The starting design is a 113-residue nanobody, and the prediction cannot place it on its target with any confidence, so it has no interface to describe. The target is a DUF6156 family protein from Gammaproteobacteria, possibly just one domain of it. Every structure and every effect on binding here is computed, not measured.

Target sequence: MNQEPSLIRRHFVSYSGIKLPLKLVNELTEDGLHNRNTFYRGYFDDQDRLLICQKIVYGEVESEHRYRYDDSGALRHVLIIEDDEERELEF

Starting nanobody: EVQLVESGGGVVQPGGSLRLSCVASRIDISLHVMAWYRQTPGNQRDWLATIASPRLKFYADSVKGRFTVSRDNAKNTVYLQMNSLRPEDTALYYCRDTDDDYWGQGTLVTVSS

Computed backbone of the complex, before any changes:
């Protein structure tokens, strides 16, 4: 029997670099979200791997990345959602 | 007020199929992590399936290969397709919004000959 997977929601100011998965930086507390119009919301598994990354602008998701990893932890698939369009990357 | 409403439960013979629906109102669940649970009398709710994205789905071992979670964002709805049903699948089935911790009232599934 399996337990429900851990999906840990965290918030960040931005990301660094140009690689996928995005490296989210400057983590925010819930209090730090107050009065922010733009920030990133990340969902992580219990191995600290980013599964879903959302850019939030004025309370709405402006873009989203969905990451899938193989058993070794290597990134294998990214679904990118922006402006009502989807784009997939395979590795 | 936010509501999650499950439907599609009923009585079915062993080996049969049912599709459960969970329709959300006053909350947009299209980008939320959504889950299905079930509960039998006297027991805790058991996790069954989670959908985090169209390609990121998780299943309990007891239902893997028989149940499929999916969503239709245009209808603000999450589904649980249940195939090859067994008497032990008899339970009250709940939808959960994992992000905001909302629960539905449940829909009853009875599997008996």

Residues are numbered sequentially along each chain, not by an antibody scheme. All mutations are in the binder, and each mutant is made from, and compared with, the best design so far.

## Mutant 1: P54E

P54E, in CDR2, leaves predicted affinity essentially unchanged. The mutant does settle into a pose, but the new glutamate only grazes the target's R66. Opposite charges can attract, yet so marginal a contact probably offers little. The starting design stays in place.

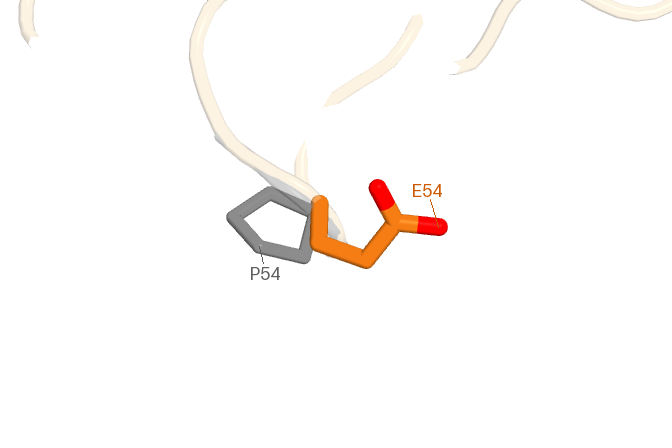
P54E with the old binder laid onto the new pose, the old side chain gray and the new one orange; no target residue (blue in the close-ups) is near enough to be drawn. Here and below, any dashes link polar atoms that lie close in one sampled model; a bond that most other predictions lack is treated as absent in the text.

## Mutant 2: P54E, F58Q, D99G, D100F

This mutant combines P54E and F58Q in CDR2 with D99G and D100F in CDR3, and it ranks lower. It trades an aromatic ring for an amide in one loop and removes negative charge from the other. Neither it nor its parent docks convincingly, so contacts cannot explain the drop. None of these mutations is kept.

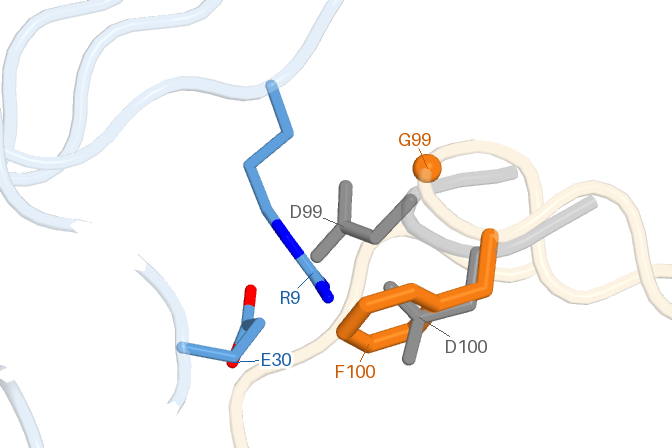
D99G and D100F near the target's R9 and E30, with the old binder laid onto the new pose.

## Mutant 3: S30R, R55F, F58Y, D99L

With S30R in CDR1, R55F and F58Y in CDR2, and D99L in CDR3, predicted affinity increases. The previously unplaced binder now has a defined interface. Its R30 makes a backbone hydrogen bond to the target's R66 and lies against I81 and E86. The binder's F55 rests on the target's R68, H77 and E88, while Y58 meets the target's P5 and L99 the target's Y43.

The chemistry is plausible: an arginine arrives near acidic residues, and rings and a leucine find surfaces to cover. Because the mutations come together, this comparison credits none individually. All four are carried forward in the new best design so far.

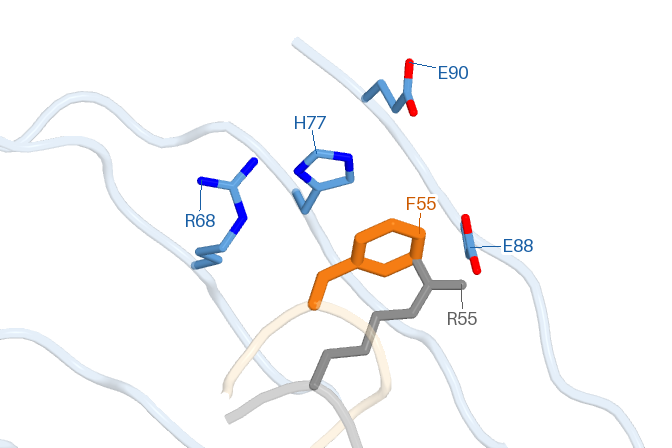
R55F beside the target's R68, H77, E88 and E90.

## Mutant 4: H32F

H32F, in CDR1, is predicted to diminish binding. The histidine's contact is a backbone hydrogen bond to the target's R66, and with phenylalanine the binder can no longer be placed reliably. A side-chain swap need not break a backbone bond, so the contacts leave the loss unexplained. H32 stays.

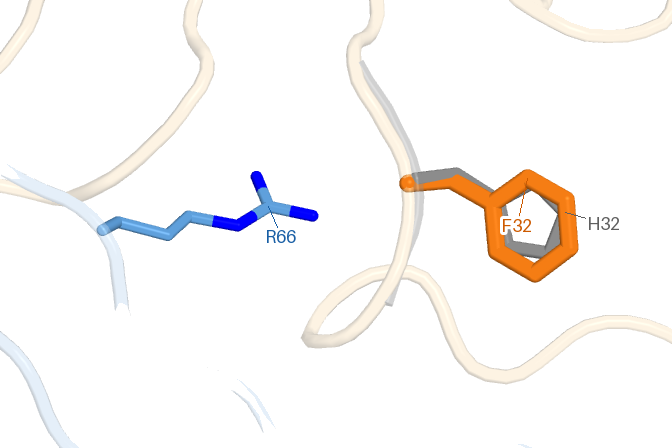
H32F near the target's R66, with the mutant laid onto the earlier design's pose.

## Mutant 5: V33Y, T50I, T98P, L99F

Predicted affinity decreases sharply with V33Y in CDR1, T50I in CDR2, and T98P and L99F in CDR3. In the parent, the binder's T50 and T98 both hydrogen-bond to the target's E4, while V33 sits against the target's L7 and L99 against Y43. The mutant has no dependable pose.

Isoleucine and proline lack the hydroxyl that suits a glutamate partner, and the larger rings may crowd their neighbors. Any of these could contribute, and the set is dropped.

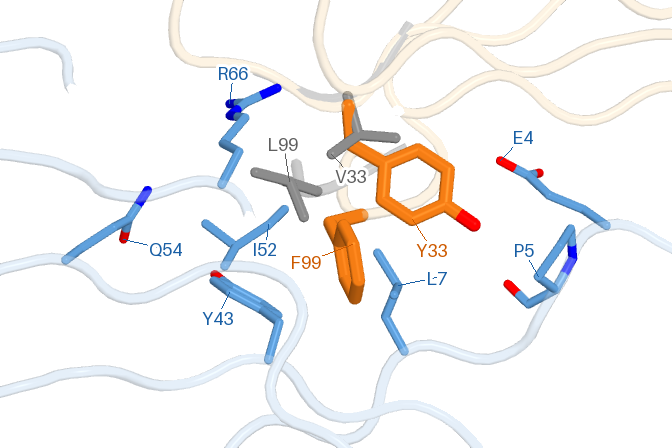
L99F and V33Y laid onto the earlier design's pose, among the target's E4, P5, L7, Y43, I52, Q54 and R66.

## Mutant 6: R30S

R30S restores the original CDR1 serine and ranks lower. The arginine lies along the target's I81 and E86 and bonds through the backbone to R66; with serine, the pose becomes uncertain. This isolates one of the mutations from mutant 3 and shows that R30 matters in this background. Serine probably lacks the reach and charge to engage this acidic part of the target, and R30 is retained.

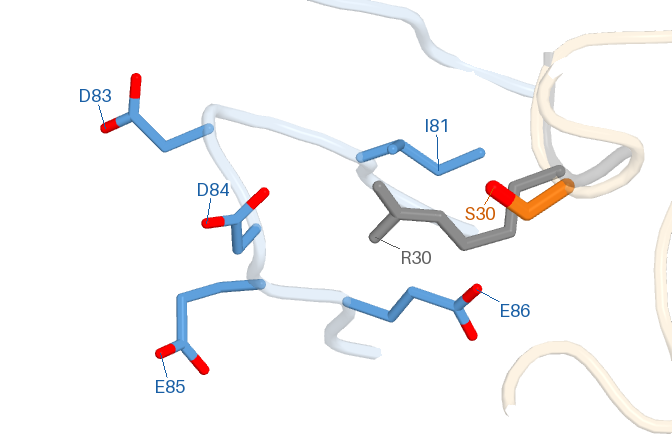
R30S laid onto the earlier design's pose, near the target's I81, D83, D84, E85 and E86.

## Mutant 7: F55E

Putting glutamate in CDR2 with F55E decreases predicted affinity. The ring's contacts with the target's R68, H77 and E88 disappear, and the binder shifts until E55 only skims R41, Q54 and V61. CDR1 moves too: the binder's R30 leaves the target's R66 and E86, and both I29 and R30 form backbone hydrogen bonds to the target's R9.

A glutamate cannot supply a broad, flat face, and the target's E88 may repel it. F55 remains.

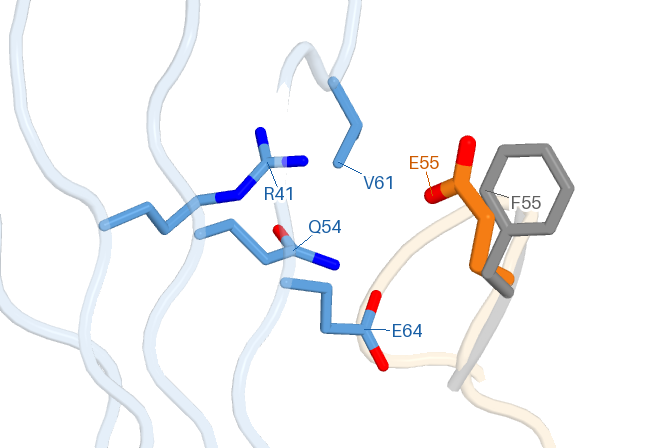
F55E with the old binder laid onto the new pose, near the target's R41, Q54, V61 and E64.

## Mutant 8: R30Y, Y58R

Together, R30Y in CDR1 and Y58R in CDR2 rank far lower. The pair removes the arginine beside the target's I81 and E86 and the ring that covers the target's P5, and no trustworthy pose remains. Aromatic rings stack well against proline, so arginine may be a poor substitute at 58, but this mutant alone cannot divide the blame. Both mutations are discarded.

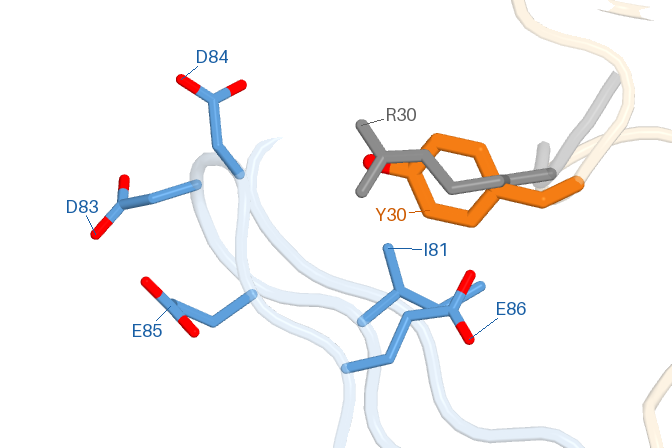
R30Y from the double mutant, laid onto the earlier design's pose beside the target's I81, D83, D84, E85 and E86.

## Mutant 9: R30Y

On its own, R30Y is predicted to diminish binding. Tyrosine keeps the backbone hydrogen bond to the target's R66 and the contact with I81, but gives up E86. The binder's L31 also loses the target's I81, while framework W47 picks up the target's N2.

Since both a small and a large neutral residue fall short here, arginine's positive charge is probably part of its value. The milder decline than in mutant 8 suggests that Y58R adds a cost of its own. R30 is kept.

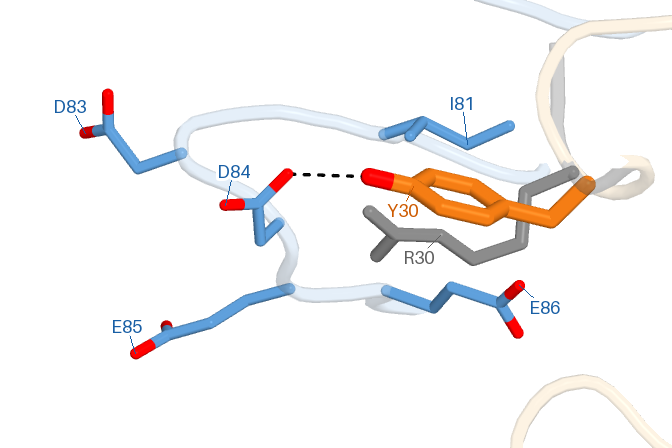
R30Y in its own pose, beside the target's I81, D83, D84, E85 and E86.

## Mutant 10: A52I, F55H

The CDR2 pair A52I and F55H is predicted to boost binding greatly. Position 52 keeps its backbone hydrogen bond to the target's R66, and the longer side chain now reaches the target's own I52, a good hydrophobic match. The binder's H55 stays against the target's H77, hydrogen-bonds to H77 and E88, and makes a backbone hydrogen bond to R68. Elsewhere, the binder's W47 gains the target's N2, and S53 loses contact with R66.

Either the hydrophobic contact or the polar bonds could account for the gain, and this comparison cannot separate them. Both mutations enter the best design so far.

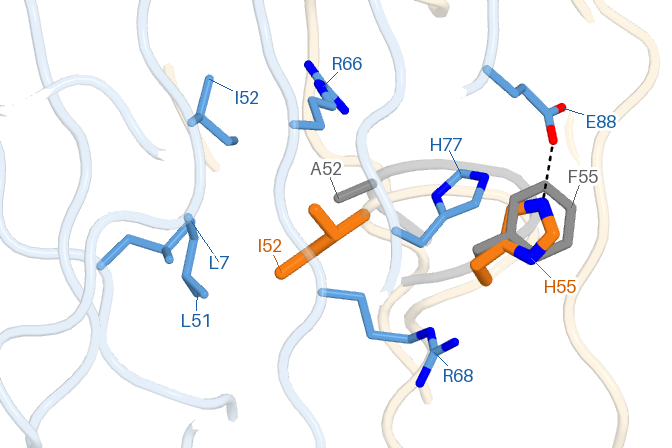
F55H and A52I among the target's L7, L51, I52, R66, R68, H77 and E88.

## Mutant 11: R30Y, L31D, A35D, S53I

R30Y, L31D and A35D in CDR1, with S53I in CDR2, bring a large decrease in predicted affinity. In the current parent, the binder's R30 has a salt bridge with the target's D84, and L31 nestles against V61, E64 and I81. The binder's A35 and S53 lie just within reach of the target's E4 and L79, respectively. The mutant cannot be positioned with confidence.

Removing a positive charge while adding aspartates near the target's E64 and E4 probably creates an electrostatic mismatch, although no single mutation is isolated. None is carried forward.

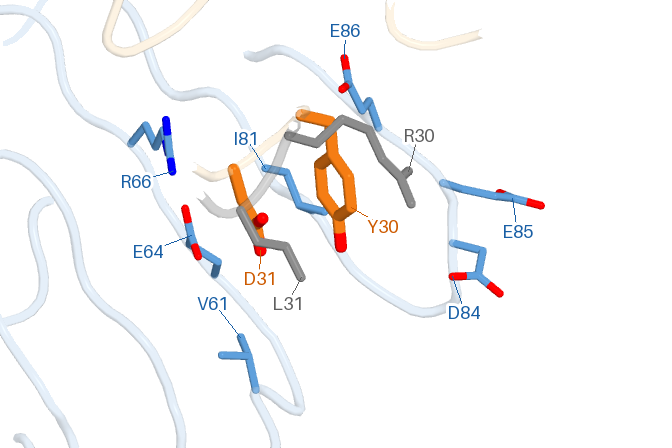
L31D and R30Y laid onto the earlier design's pose, near the target's V61, E64, R66, I81, D84, E85 and E86.

## Mutant 12: T98V

T98V, in CDR3, ranks lower. Threonine touches and hydrogen-bonds to the target's E4, whereas valine merely brushes L7. The binder's T50 also loses its bond to E4 and gains contact with P5, while R30 and W47 lose the target's I81 and N2, respectively.

Valine is nearly threonine's shape, with a methyl in place of the hydroxyl, so this comparison points to the hydroxyl as the useful feature. T98 stays.

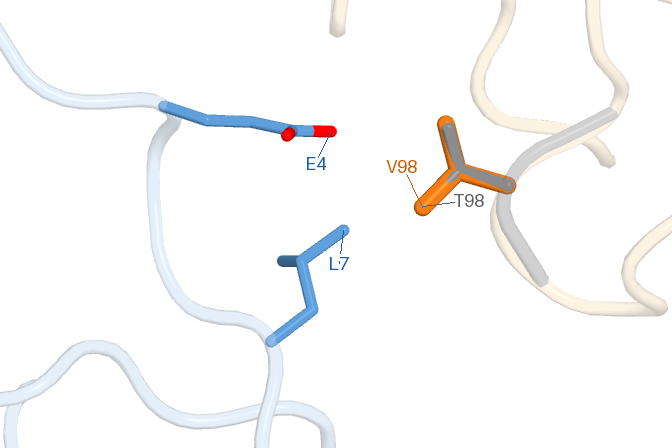
T98V near the target's E4 and L7.

## Mutant 13: S53A

Predicted affinity decreases with S53A in CDR2. Serine and alanine both make only glancing contact with the target's L79, so the local contacts do not explain it. The losses lie elsewhere, in the hydrogen bonds from the binder's H55 to the target's H77 and from T98 to E4. Serine may help hold the loop's shape, and it is retained.

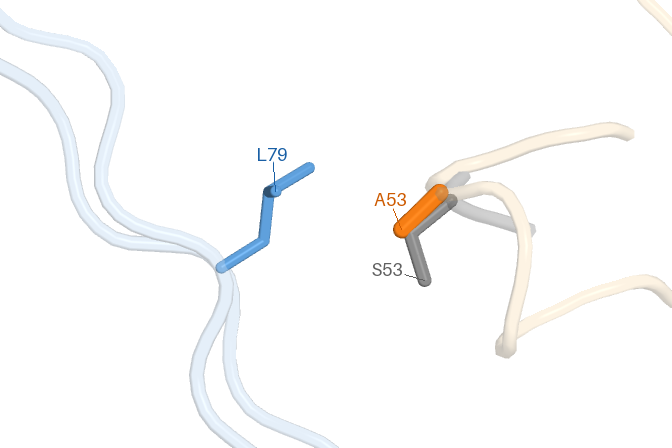
S53A beside the target's L79.

## Mutant 14: H55F

H55F returns phenylalanine to CDR2 and ranks higher. Histidine's hydrogen bonds to the target's R68, H77 and E88 give way to a ring lying across R68, H77, V78, L79 and E88. Covering this broad patch appears to be worth more than those bonds.

The result also clarifies mutant 10. The new design differs from mutant 3 only by A52I, and histidine is the poorer partner for it, so the earlier gain can be credited to the isoleucine. With F55, this becomes the best design so far.

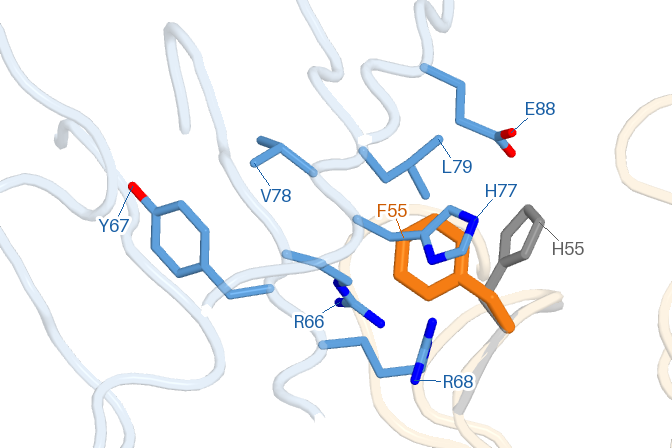
H55F against the target's R66, Y67, R68, H77, V78, L79 and E88.

## Mutant 15: F55L

The substitution F55L is predicted to diminish binding severely. Of the target residues beneath the ring, leucine keeps only H77, losing R68, V78, L79 and E88. Hydrophobicity alone is evidently insufficient: the site seems to favor a flat aromatic face over a branched chain. F55 is kept.

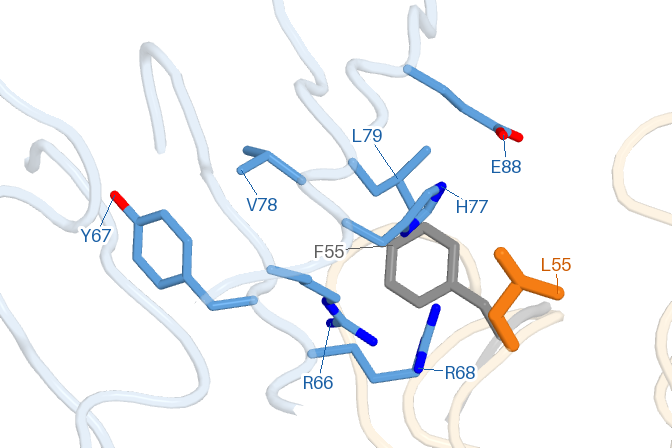
F55L beside the target's R66, Y67, R68, H77, V78, L79 and E88.

## Mutant 16: V33P, F55R

With V33P in CDR1 and F55R in CDR2, the design ranks much lower. The binder's V33 had rested on the target's L7 and F55 on the patch around H77; now no credible pose emerges. Proline may distort the backbone next to the residues that bond to the target's R66, and arginine brings positive charge toward the target's R68. Their effects cannot be separated, and neither is kept.

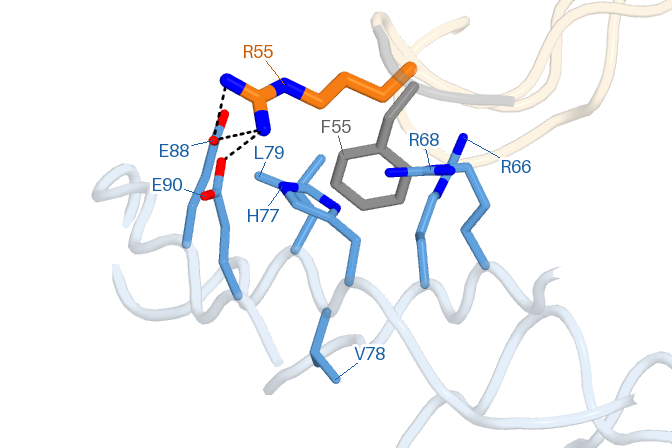
F55R near the target's R66, R68, H77, V78, L79, E88 and E90.

## Mutant 17: F55R, L56F, T98S, L99D

Combining F55R and L56F in CDR2 with T98S and L99D in CDR3 decreases predicted affinity. The binder shifts, and R55 abandons the H77 patch for the target's I81 and a salt bridge with E86. Position 56, previously only grazing the target's L51, Y67 and R68, now spreads its ring over I52, E64, H65, R66, L79 and I81. The binder's S98 preserves the hydrogen bond to the target's E4, and D99 adds a salt bridge to R9 and a hydrogen bond to Y43.

Meanwhile, the binder's R30 loses its hydrogen bonds to the target's R66 and D84 and pairs with E60 instead. The attractive new contacts apparently do not repay the loss of the old arrangement, and these mutations are dropped.

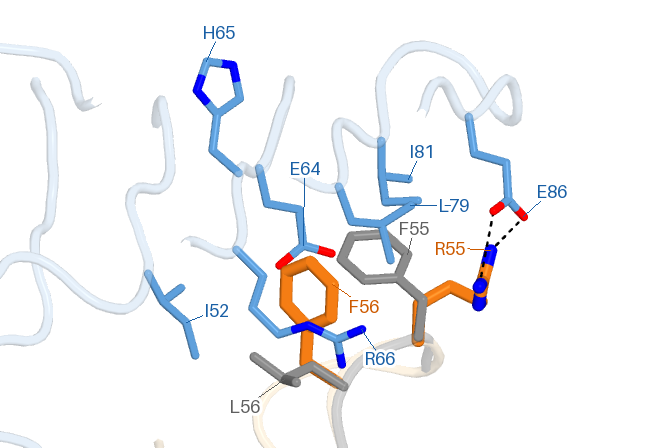
F55R and L56F with the old binder laid onto the new pose, among the target's I52, E64, H65, R66, L79, I81 and E86.

## The best design and what the target wants

Mutant 14 is the best design overall. It carries S30R, A52I, R55F, F58Y and D99L, ranks far higher than the start, and has a confidently predicted interface.

Final nanobody: EVQLVESGGGVVQPGGSLRLSCVASRIDIRLHVMAWYRQTPGNQRDWLATIISPFLKYYADSVKGRFTVSRDNAKNTVYLQMNSLRPEDTALYYCRDTLDDYWGQGTLVTVSS

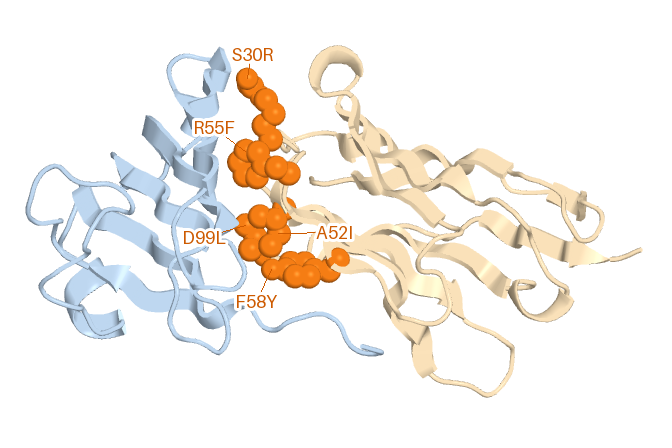
The whole final complex, with the target pale blue, the binder pale orange and the side chains that differ from the start as orange spheres.

The predictions favor a binder that makes backbone hydrogen bonds to the target's R66, here from positions 30, 31, 32 and 52, with well-matched side chains around them. Position 30 prefers arginine, facing the target's acidic D84 and E86. Position 52 prefers isoleucine to alanine, against the target's I52. Position 55 does best with phenylalanine across the target's R68, H77, V78, L79 and E88.

The target's N-terminal loop provides another anchor. Its E4 takes hydrogen bonds from the binder's Y37, T50 and T98 and a salt bridge from R96, while W47 and Y58 cover its M1 and P5. The binder's L31, V33 and L99 add hydrophobic contacts, though they were changed only in combination. H32 and S53 are worth keeping, for reasons their contacts do not reveal.

The predictions argue against serine or tyrosine at 30, non-aromatic residues at 55, and losing the hydroxyl at 98. More tentatively, they discourage placing aspartates beside the target's glutamates, or gaining new contacts at the price of pulling CDR1 away from the target's R66.